Scientist: The target is bacterial N-acetylglutamate synthase: MNYNNRIFRGRTNSENGEVGGQTRFHYRQNDDRVWATYSGGEVVSGHLQGKVHADGSLEFVYHHENVDGELMAGRCVSTPSQDSAGTLVLKENWQWFTGDRTSGRSEVEEITDDS

The starting binder is a nanobody, numbered sequentially rather than by an antibody scheme: QVQLVESGGGLVQAGGSLRLSCAASGLTFIIIFMGWFRQAPGKEREFVAAIFLNGTILYADSVKGRFTISRDNSKNTQYLQMNSLKPEDTAVYYCAAIASGLNTDDPLQEYWGQGTQVTVSS

Predicted structure:
């Protein structure tokens, strides 16, 4: 799986998460190294970095500033799947390093750049 | 595997300073994240400060302006300079890292030091 120059948006998230439908992710990749910037909704500015595995799964750490000015950070395991329309969806299991250190689940979906 | 060894803890009066060190060692690995957490008696472990692979530095709000994290690349060592210490800073301070081997399918794993006690008397 190659994530380079692919764009995702938030689809669903646990109640304790900050990524939502207004959050956009711009992925880059070189070999097995992946990174992205993200922003929108509750997120002012974010960055993630990690690895892509041979099966297309991702492991990364992330950090962002939220709209309340708080700096948030955590880690995530991301698994690619397709929905019934054939859209690439990343199923994410994440955990905060910061705050109350809770965990959650989210989904982000690939979009074409039409914003 | 990665090993993390903390040092530099101790007893200090309020307003004082301490410098913590965390040395990372082990076989071939890439560190994606390295930072500090602390745990006071009866409390949950909380984030303090970290340096990410891209060079970004984060601090918990409670320590901003008082603590400074830095890195000595030649020694694989991170430092936490703690100034203007308060009794509320009393805790065991843990170094933590997220790292993996160099192979594509090597997973990211969490590594923790044994902790160093910091006690700030009023």

All structures and binding effects here are predicted by computation, not measured in a laboratory.

Would F52I, in the binder's CDR2, hurt its grip on the target?

Colleague: Yes, it is predicted to weaken binding. Phe52 lies against the target's strand residues Val61 and His63, whereas isoleucine keeps only His63, probably because it lacks the ring's reach. The binder's Ile98 also loses the target's Arg75. The starting design remains the template, the best so far, on which each trial builds.

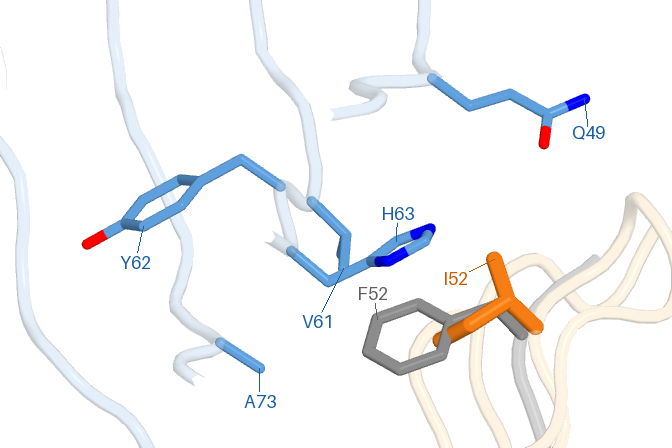
F52I near target Val61 and His63, with the old side chain gray, the new one orange and target residues blue. The close-ups each come from a single predicted structure, whose polar contacts are dashed; the text goes by what most predictions agree on, which may be fewer bonds.

Scientist: Is binding enhanced by F33Y in CDR1 together with D106F in CDR3?

Colleague: No, predicted binding is greatly diminished. In the template, Phe33 touches the target's Val61 and Phe97, and Asp106 makes a backbone hydrogen bond to the target's Lys51. The variant cannot be placed reliably on the target, so its contacts are unknown, and this trial cannot divide the blame.

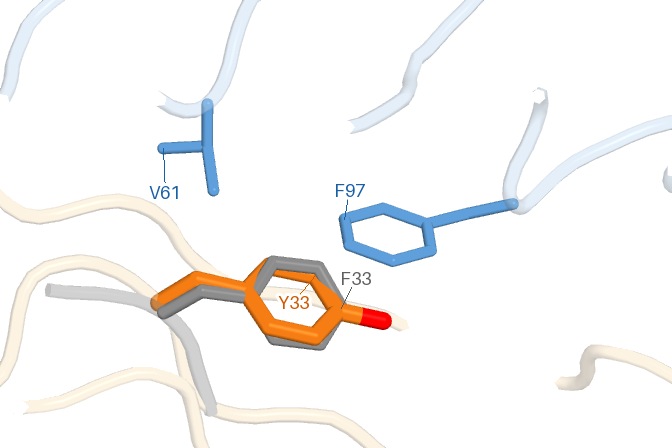
F33Y beside target Val61 and Phe97.

Scientist: How would you characterise S100P with E110L, both in CDR3?

Colleague: Unfavourable: modelled binding suffers. Glu110 forms a salt bridge with the target's Arg75, which uncharged leucine merely grazes. Position 100 makes little contact as either serine or proline. The binder's Asn54 and Ile98 also lose contact with target Gln49 and Arg75, respectively. The missing charge pair is a plausible cause, though proline could also constrain the loop.

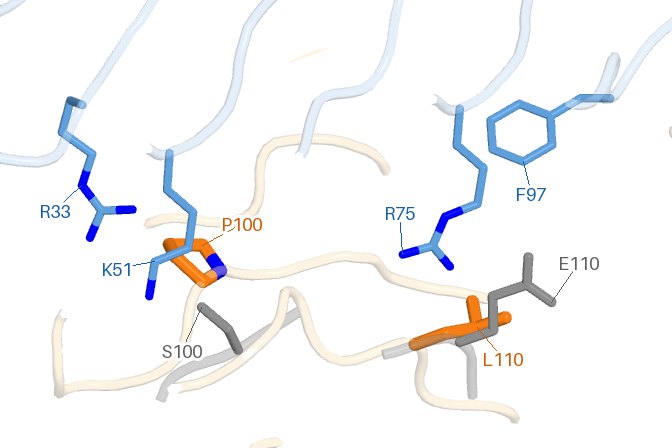
S100P and E110L with target Arg33, Lys51, Arg75 and Phe97.

Scientist: Weaker or stronger: the binder with F33Y alone?

Colleague: Weaker, by prediction. Tyrosine still meets the target's Val61 and Phe97, but the binder loses Glu110's salt bridge and Arg45's backbone hydrogen bond to target Arg101. The added hydroxyl may sit poorly on this nonpolar patch and shift the binder. The loss is larger with D106F included, suggesting that substitution adds harm.

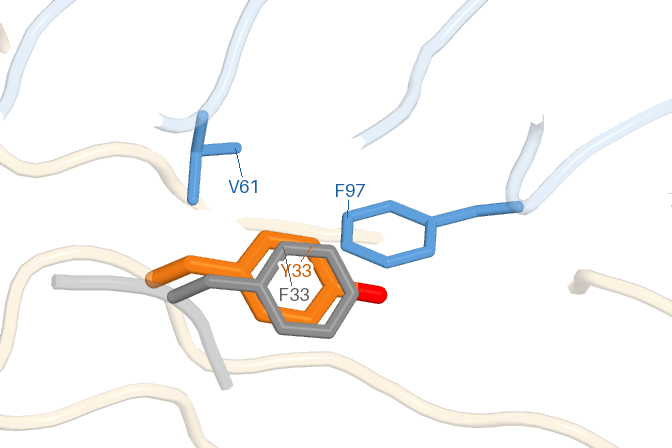
F33Y with target Val61 and Phe97.

Scientist: Would G101Y, in CDR3, hurt the binder's grip?

Colleague: No, it is expected to improve it. Gly101 only brushes the target's Lys51, while Tyr101 makes a backbone hydrogen bond to it. In CDR2, Phe52 gains target Ala73, and Asn54 gives up target Gln49 while gaining a hydrogen bond to target His63. Since Tyr101 bonds through the backbone, the benefit may come from replacing flexible glycine and steadying the loop. G101Y joins the template.

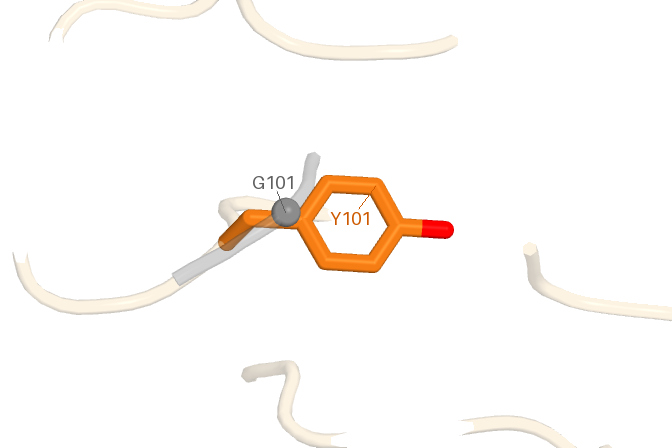
G101Y, with no target residue close enough to be drawn.

Scientist: Is binding enhanced by F52L with E110L?

Colleague: No, it is diminished in the predictions. Leu52 keeps the target's His63 but loses Val61 and Ala73, and Leu110 cannot replace glutamate's salt bridge to target Arg75. Both losses echo earlier trials, and either could account for the decline.

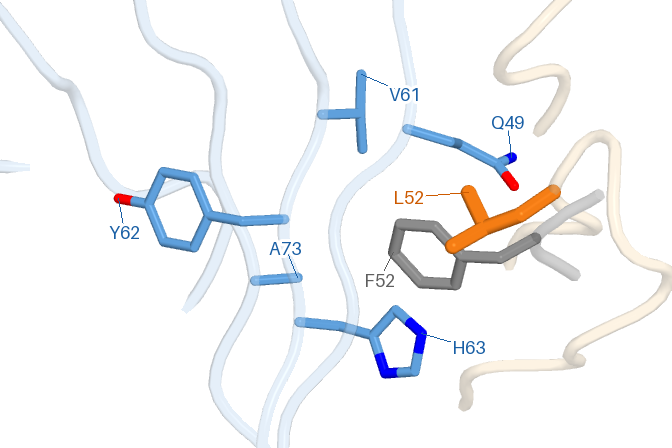
F52L among target Val61, His63 and Ala73.

Scientist: Characterise the effect of pairing F52L with the CDR3 substitution D105E.

Colleague: Unfavourable: computed binding suffers. Leu52 again loses the target's Val61 and Ala73, and the binder's Leu58 comes away from target His63. Glu105 preserves aspartate's hydrogen bonds to target His53 and the Ala54 backbone, and adds packing against Ala54. That makes F52L the likelier cause, although it is not isolated here.

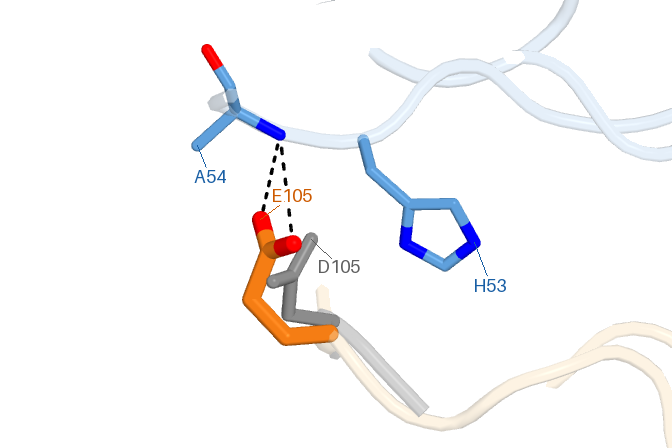
D105E beside target His53 and Ala54.

Scientist: Weaker or stronger with F52W?

Colleague: Much weaker, according to the prediction. Tryptophan touches the same target residues as phenylalanine, Val61, His63 and Ala73, so the contacts do not explain it. As isoleucine also fares worse, my inference is that this site needs a particular size and shape, beyond a hydrophobic side chain.

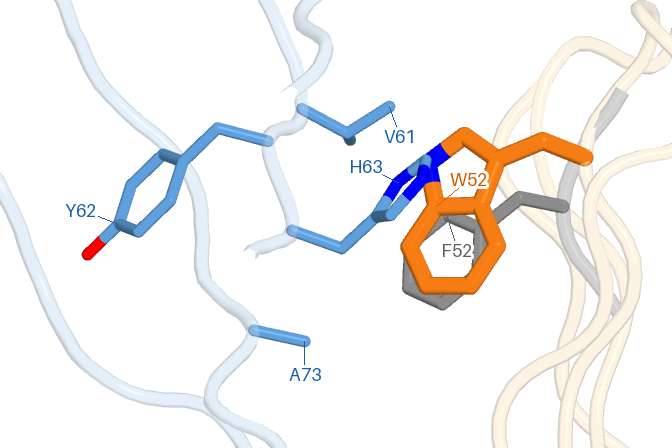
F52W with target Val61, Tyr62, His63 and Ala73.

Scientist: Would T104I with E110S, both in CDR3, hurt the grip?

Colleague: Yes, the pair is predicted to weaken binding sharply. The template's Thr104 has a backbone hydrogen bond to target Lys51, and its Glu110 pairs with target Arg75. Serine cannot supply that charge, and isoleucine removes threonine's hydroxyl. No trustworthy arrangement of the complex emerges, however, so any structural explanation is tentative.

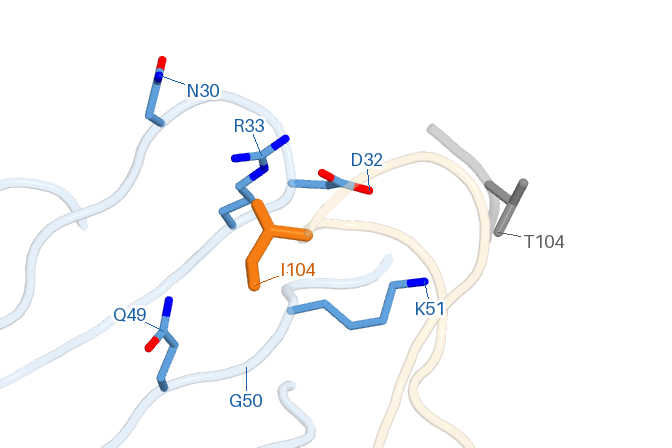
T104I laid onto the template's pose, near target Asp32, Arg33 and Lys51.

Scientist: Is binding enhanced by F33V?

Colleague: No, modelled binding is diminished. Valine keeps the target's Val61 but no longer reaches its loop residue Phe97. The binder's Leu108 gains target Phe60, but Phe52 loses target Ala73, and hydrogen bonds to target His63 and Arg101 disappear. Together with F33Y, this suggests that position 33 suits an aromatic ring without a polar tip.

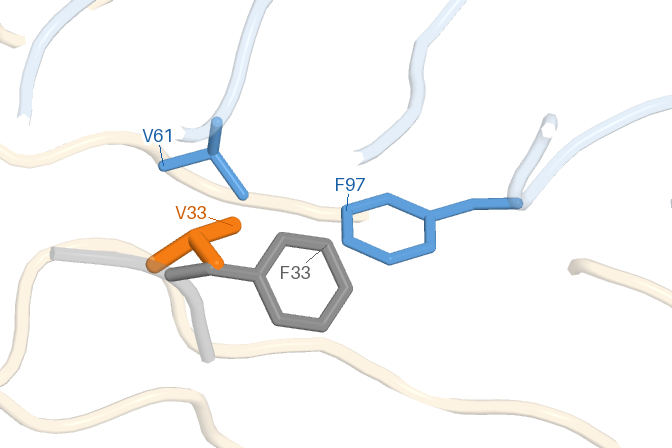
F33V next to target Val61 and Phe97.

Scientist: How would you describe the effect of F52W with its CDR2 neighbour L53N?

Colleague: Strongly unfavourable: predicted binding suffers badly. Leu53 rests against the target's Gln49, and asparagine hydrogen-bonds to it instead. Trp52 touches target Tyr62 in place of Ala73, while the binder's Phe33 loses target Val61 and Asn54 loses its bond to target His63. F52W alone is already very costly, so we learn only that L53N does not rescue it.

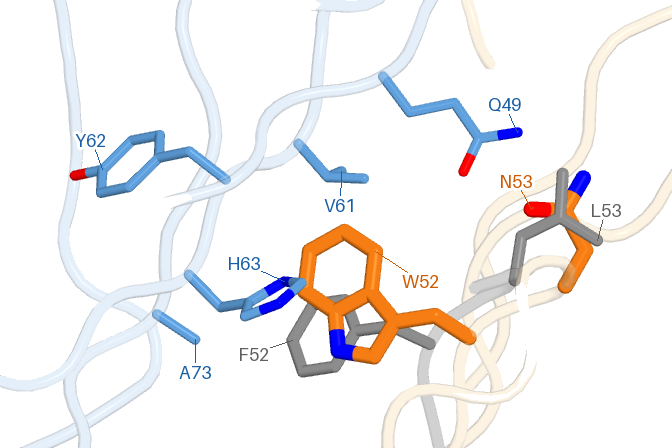
F52W and L53N with target Gln49, Val61, Tyr62 and His63.

Scientist: Weaker or stronger: D105T with L108F, in CDR3?

Colleague: Weaker, as computed. Asp105 hydrogen-bonds to the target's His53 and the backbone of Ala54, whereas threonine scarcely reaches His53. Phe108 retains leucine's contacts with target Lys51 and Glu59, although the binder's Ile98 loses target Val61. Removing the carboxylate at 105 looks the likelier cause, but the bulkier ring may contribute.

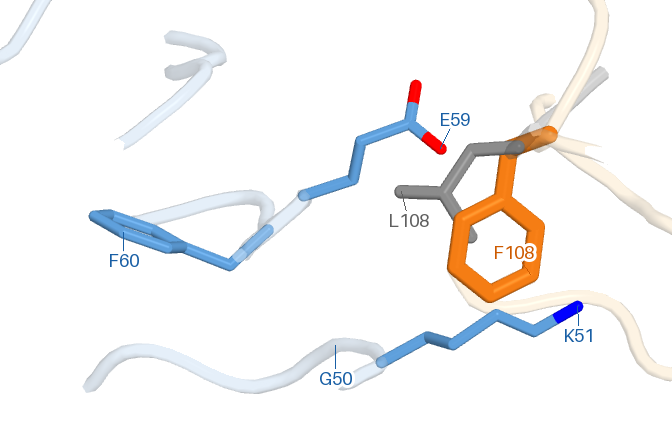
L108F near target Lys51, Glu59 and Phe60.

Scientist: Would I30L in CDR1 with S100M in CDR3 hurt the grip?

Colleague: No, the predicted grip improves. Ser100 hardly meets the target's Lys51, but the longer methionine lies along both Gly50 and Lys51. The binder's Leu108 also gains target Phe60, while Leu30 has less contact with target Arg33 than isoleucine does. Methionine's added packing may explain the gain, though neither substitution is tried alone. Both enter the template.

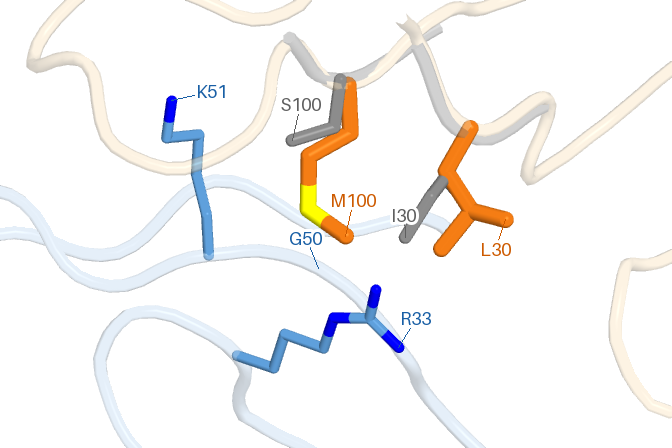
I30L and S100M with target Arg33, Gly50 and Lys51.

Scientist: Is binding enhanced by N54D with L58I, both in CDR2?

Colleague: Yes, enhanced in the predictions. Asn54 hydrogen-bonds to the target's His63, while aspartate bonds to His47 as well and nestles against it. Ile58 keeps leucine's contacts with target His63 and Leu71, and the binder's Ile98 loses target Arg75. A carboxylate is a good acceptor for histidine side chains, which may explain the improvement, but L58I could share the credit. The template takes both.

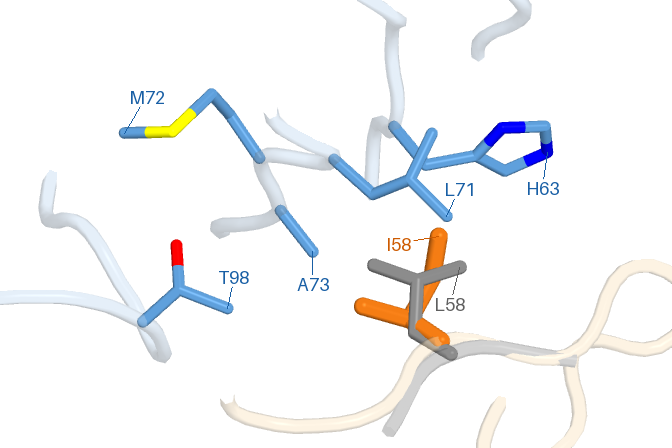
L58I near target His63 and Leu71.

Scientist: Characterise the effect of I98V with L108P, in CDR3.

Colleague: Very unfavourable: computed binding falls steeply. Ile98 spans the target's Val61 and Phe97, but the shorter valine reaches only Val61. Pro108 stays against target Lys51 and Glu59, yet loses Phe60 and the backbone hydrogen bond to Glu59, consistent with proline having no amide hydrogen. The binder's Leu102 also loses target Arg33, and Asp105 a hydrogen bond to target His53, so the disturbance seems to spread along the loop.

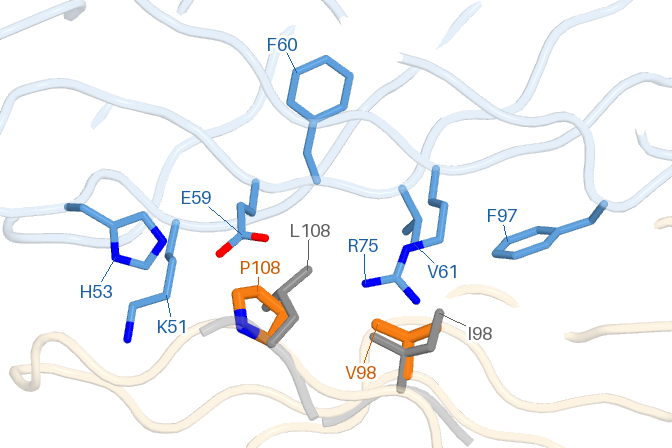
I98V and L108P with target Glu59, Phe60, Val61 and Phe97.

Scientist: Weaker or stronger with D106N?

Colleague: Neither; predicted binding is about the same. Asparagine keeps aspartate's backbone hydrogen bond to the target's Lys51, so the negative charge appears dispensable. The template retains Asp106.

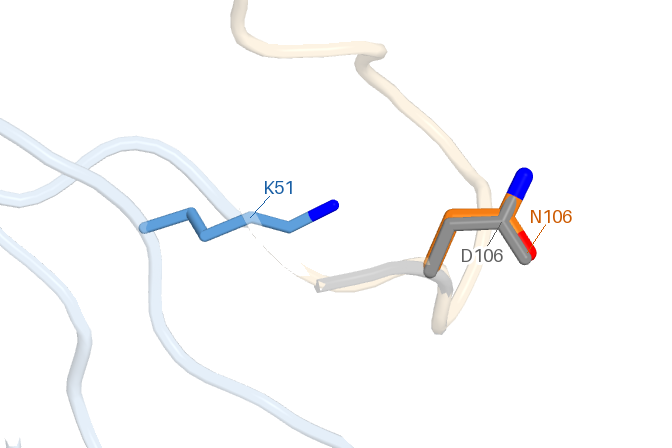
D106N beside target Lys51.

Scientist: Would D106E hurt the grip?

Colleague: No, binding is expected to hold steady, and the template stays as it is. The backbone bond to target Lys51 survives the longer side chain. That tolerance may extend only to polar residues, given the poor showing of the pair containing D106F.

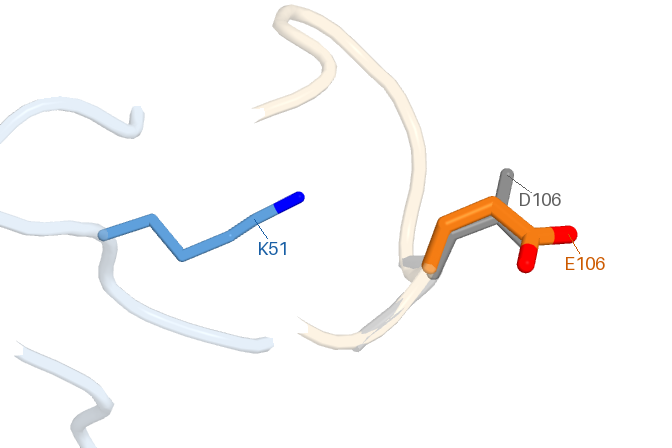
D106E beside target Lys51.

Scientist: Is binding enhanced by I32E in CDR1 with D54L in CDR2?

Colleague: No, modelled binding is greatly diminished. Glu32 trades isoleucine's nonpolar contact with target Val61 for a hydrogen bond to target Gln49. Leu54 cannot make aspartate's hydrogen bonds to target His47 and His63. Either mismatch could be responsible, and the template is unchanged.

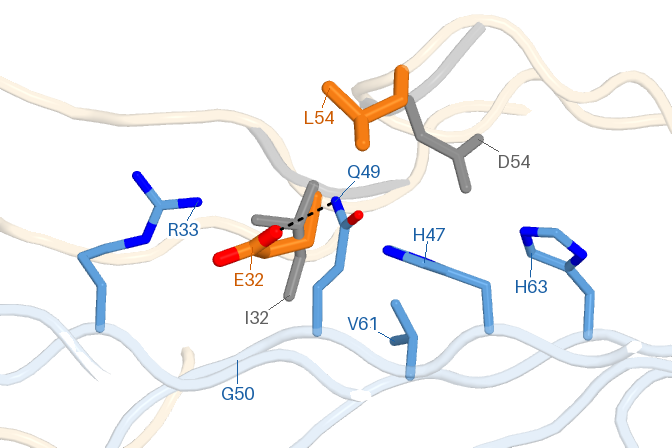
I32E and D54L with target His47, Gln49, Val61 and His63.

Scientist: How would you characterise N103K with P107E, in CDR3?

Colleague: Neutral: predicted binding is essentially unaltered. Lys103 keeps asparagine's backbone hydrogen bond to the target's Asp32 and adds a salt bridge to its Asp31. However, Glu107 presses a negative charge against target Glu59, which proline only skims. Attraction and repulsion may cancel, or both may matter little. Neither substitution is kept.

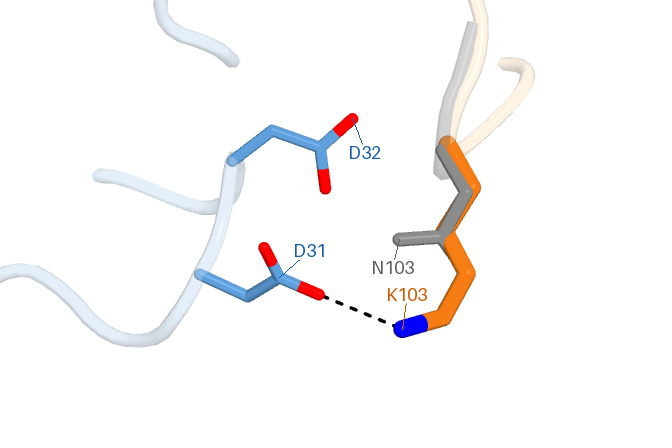
N103K beside target Asp31 and Asp32.

Scientist: Which design is best overall?

Colleague: The template carrying I30L, N54D, L58I, S100M and G101Y, which has a confidently modelled interface and is predicted to bind far better than the start: QVQLVESGGGLVQAGGSLRLSCAASGLTFLIIFMGWFRQAPGKEREFVAAIFLDGTIIYADSVKGRFTISRDNSKNTQYLQMNSLKPEDTAVYYCAAIAMYLNTDDPLQEYWGQGTQVTVSS

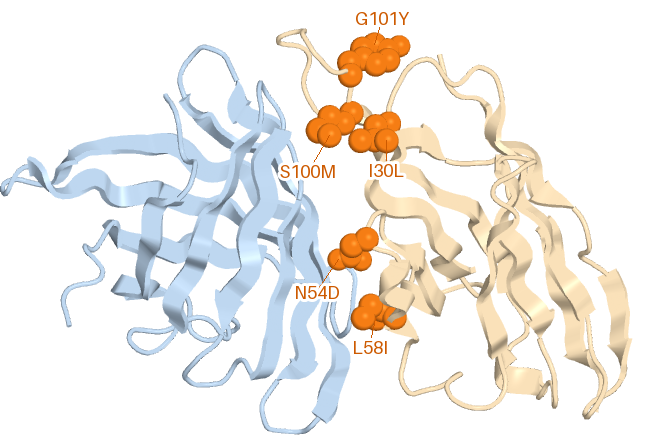
The whole final complex, with the target pale blue, the binder pale orange and side chains that differ from the start as orange spheres.

Scientist: What does this target want from a binder?

Colleague: The predictions favour closely fitted hydrophobic side chains over the target's Val61, Ala73 and Phe97, supplied by the binder's Ile32, Phe33, Phe52 and Ile98 and its framework Phe37 and Phe47. Phenylalanine outperforms every alternative tried at 33 and 52.

Around that core, they favour the binder's Asp54 by target His47 and His63, Asp105 by target His53 and Ala54, and Glu110 opposite target Arg75, although this evidence comes from paired substitutions. Along the target's Lys51 and Glu59, they favour a CDR3 with Met100, Tyr101 and Leu108 and its backbone hydrogen bonds intact. Binder position 106 accepts aspartate, asparagine or glutamate.

They argue against resizing the rings at 33 and 52 and, less certainly, against removing those carboxylates at 54, 105 and 110, putting a charge at 32, or placing proline at 108.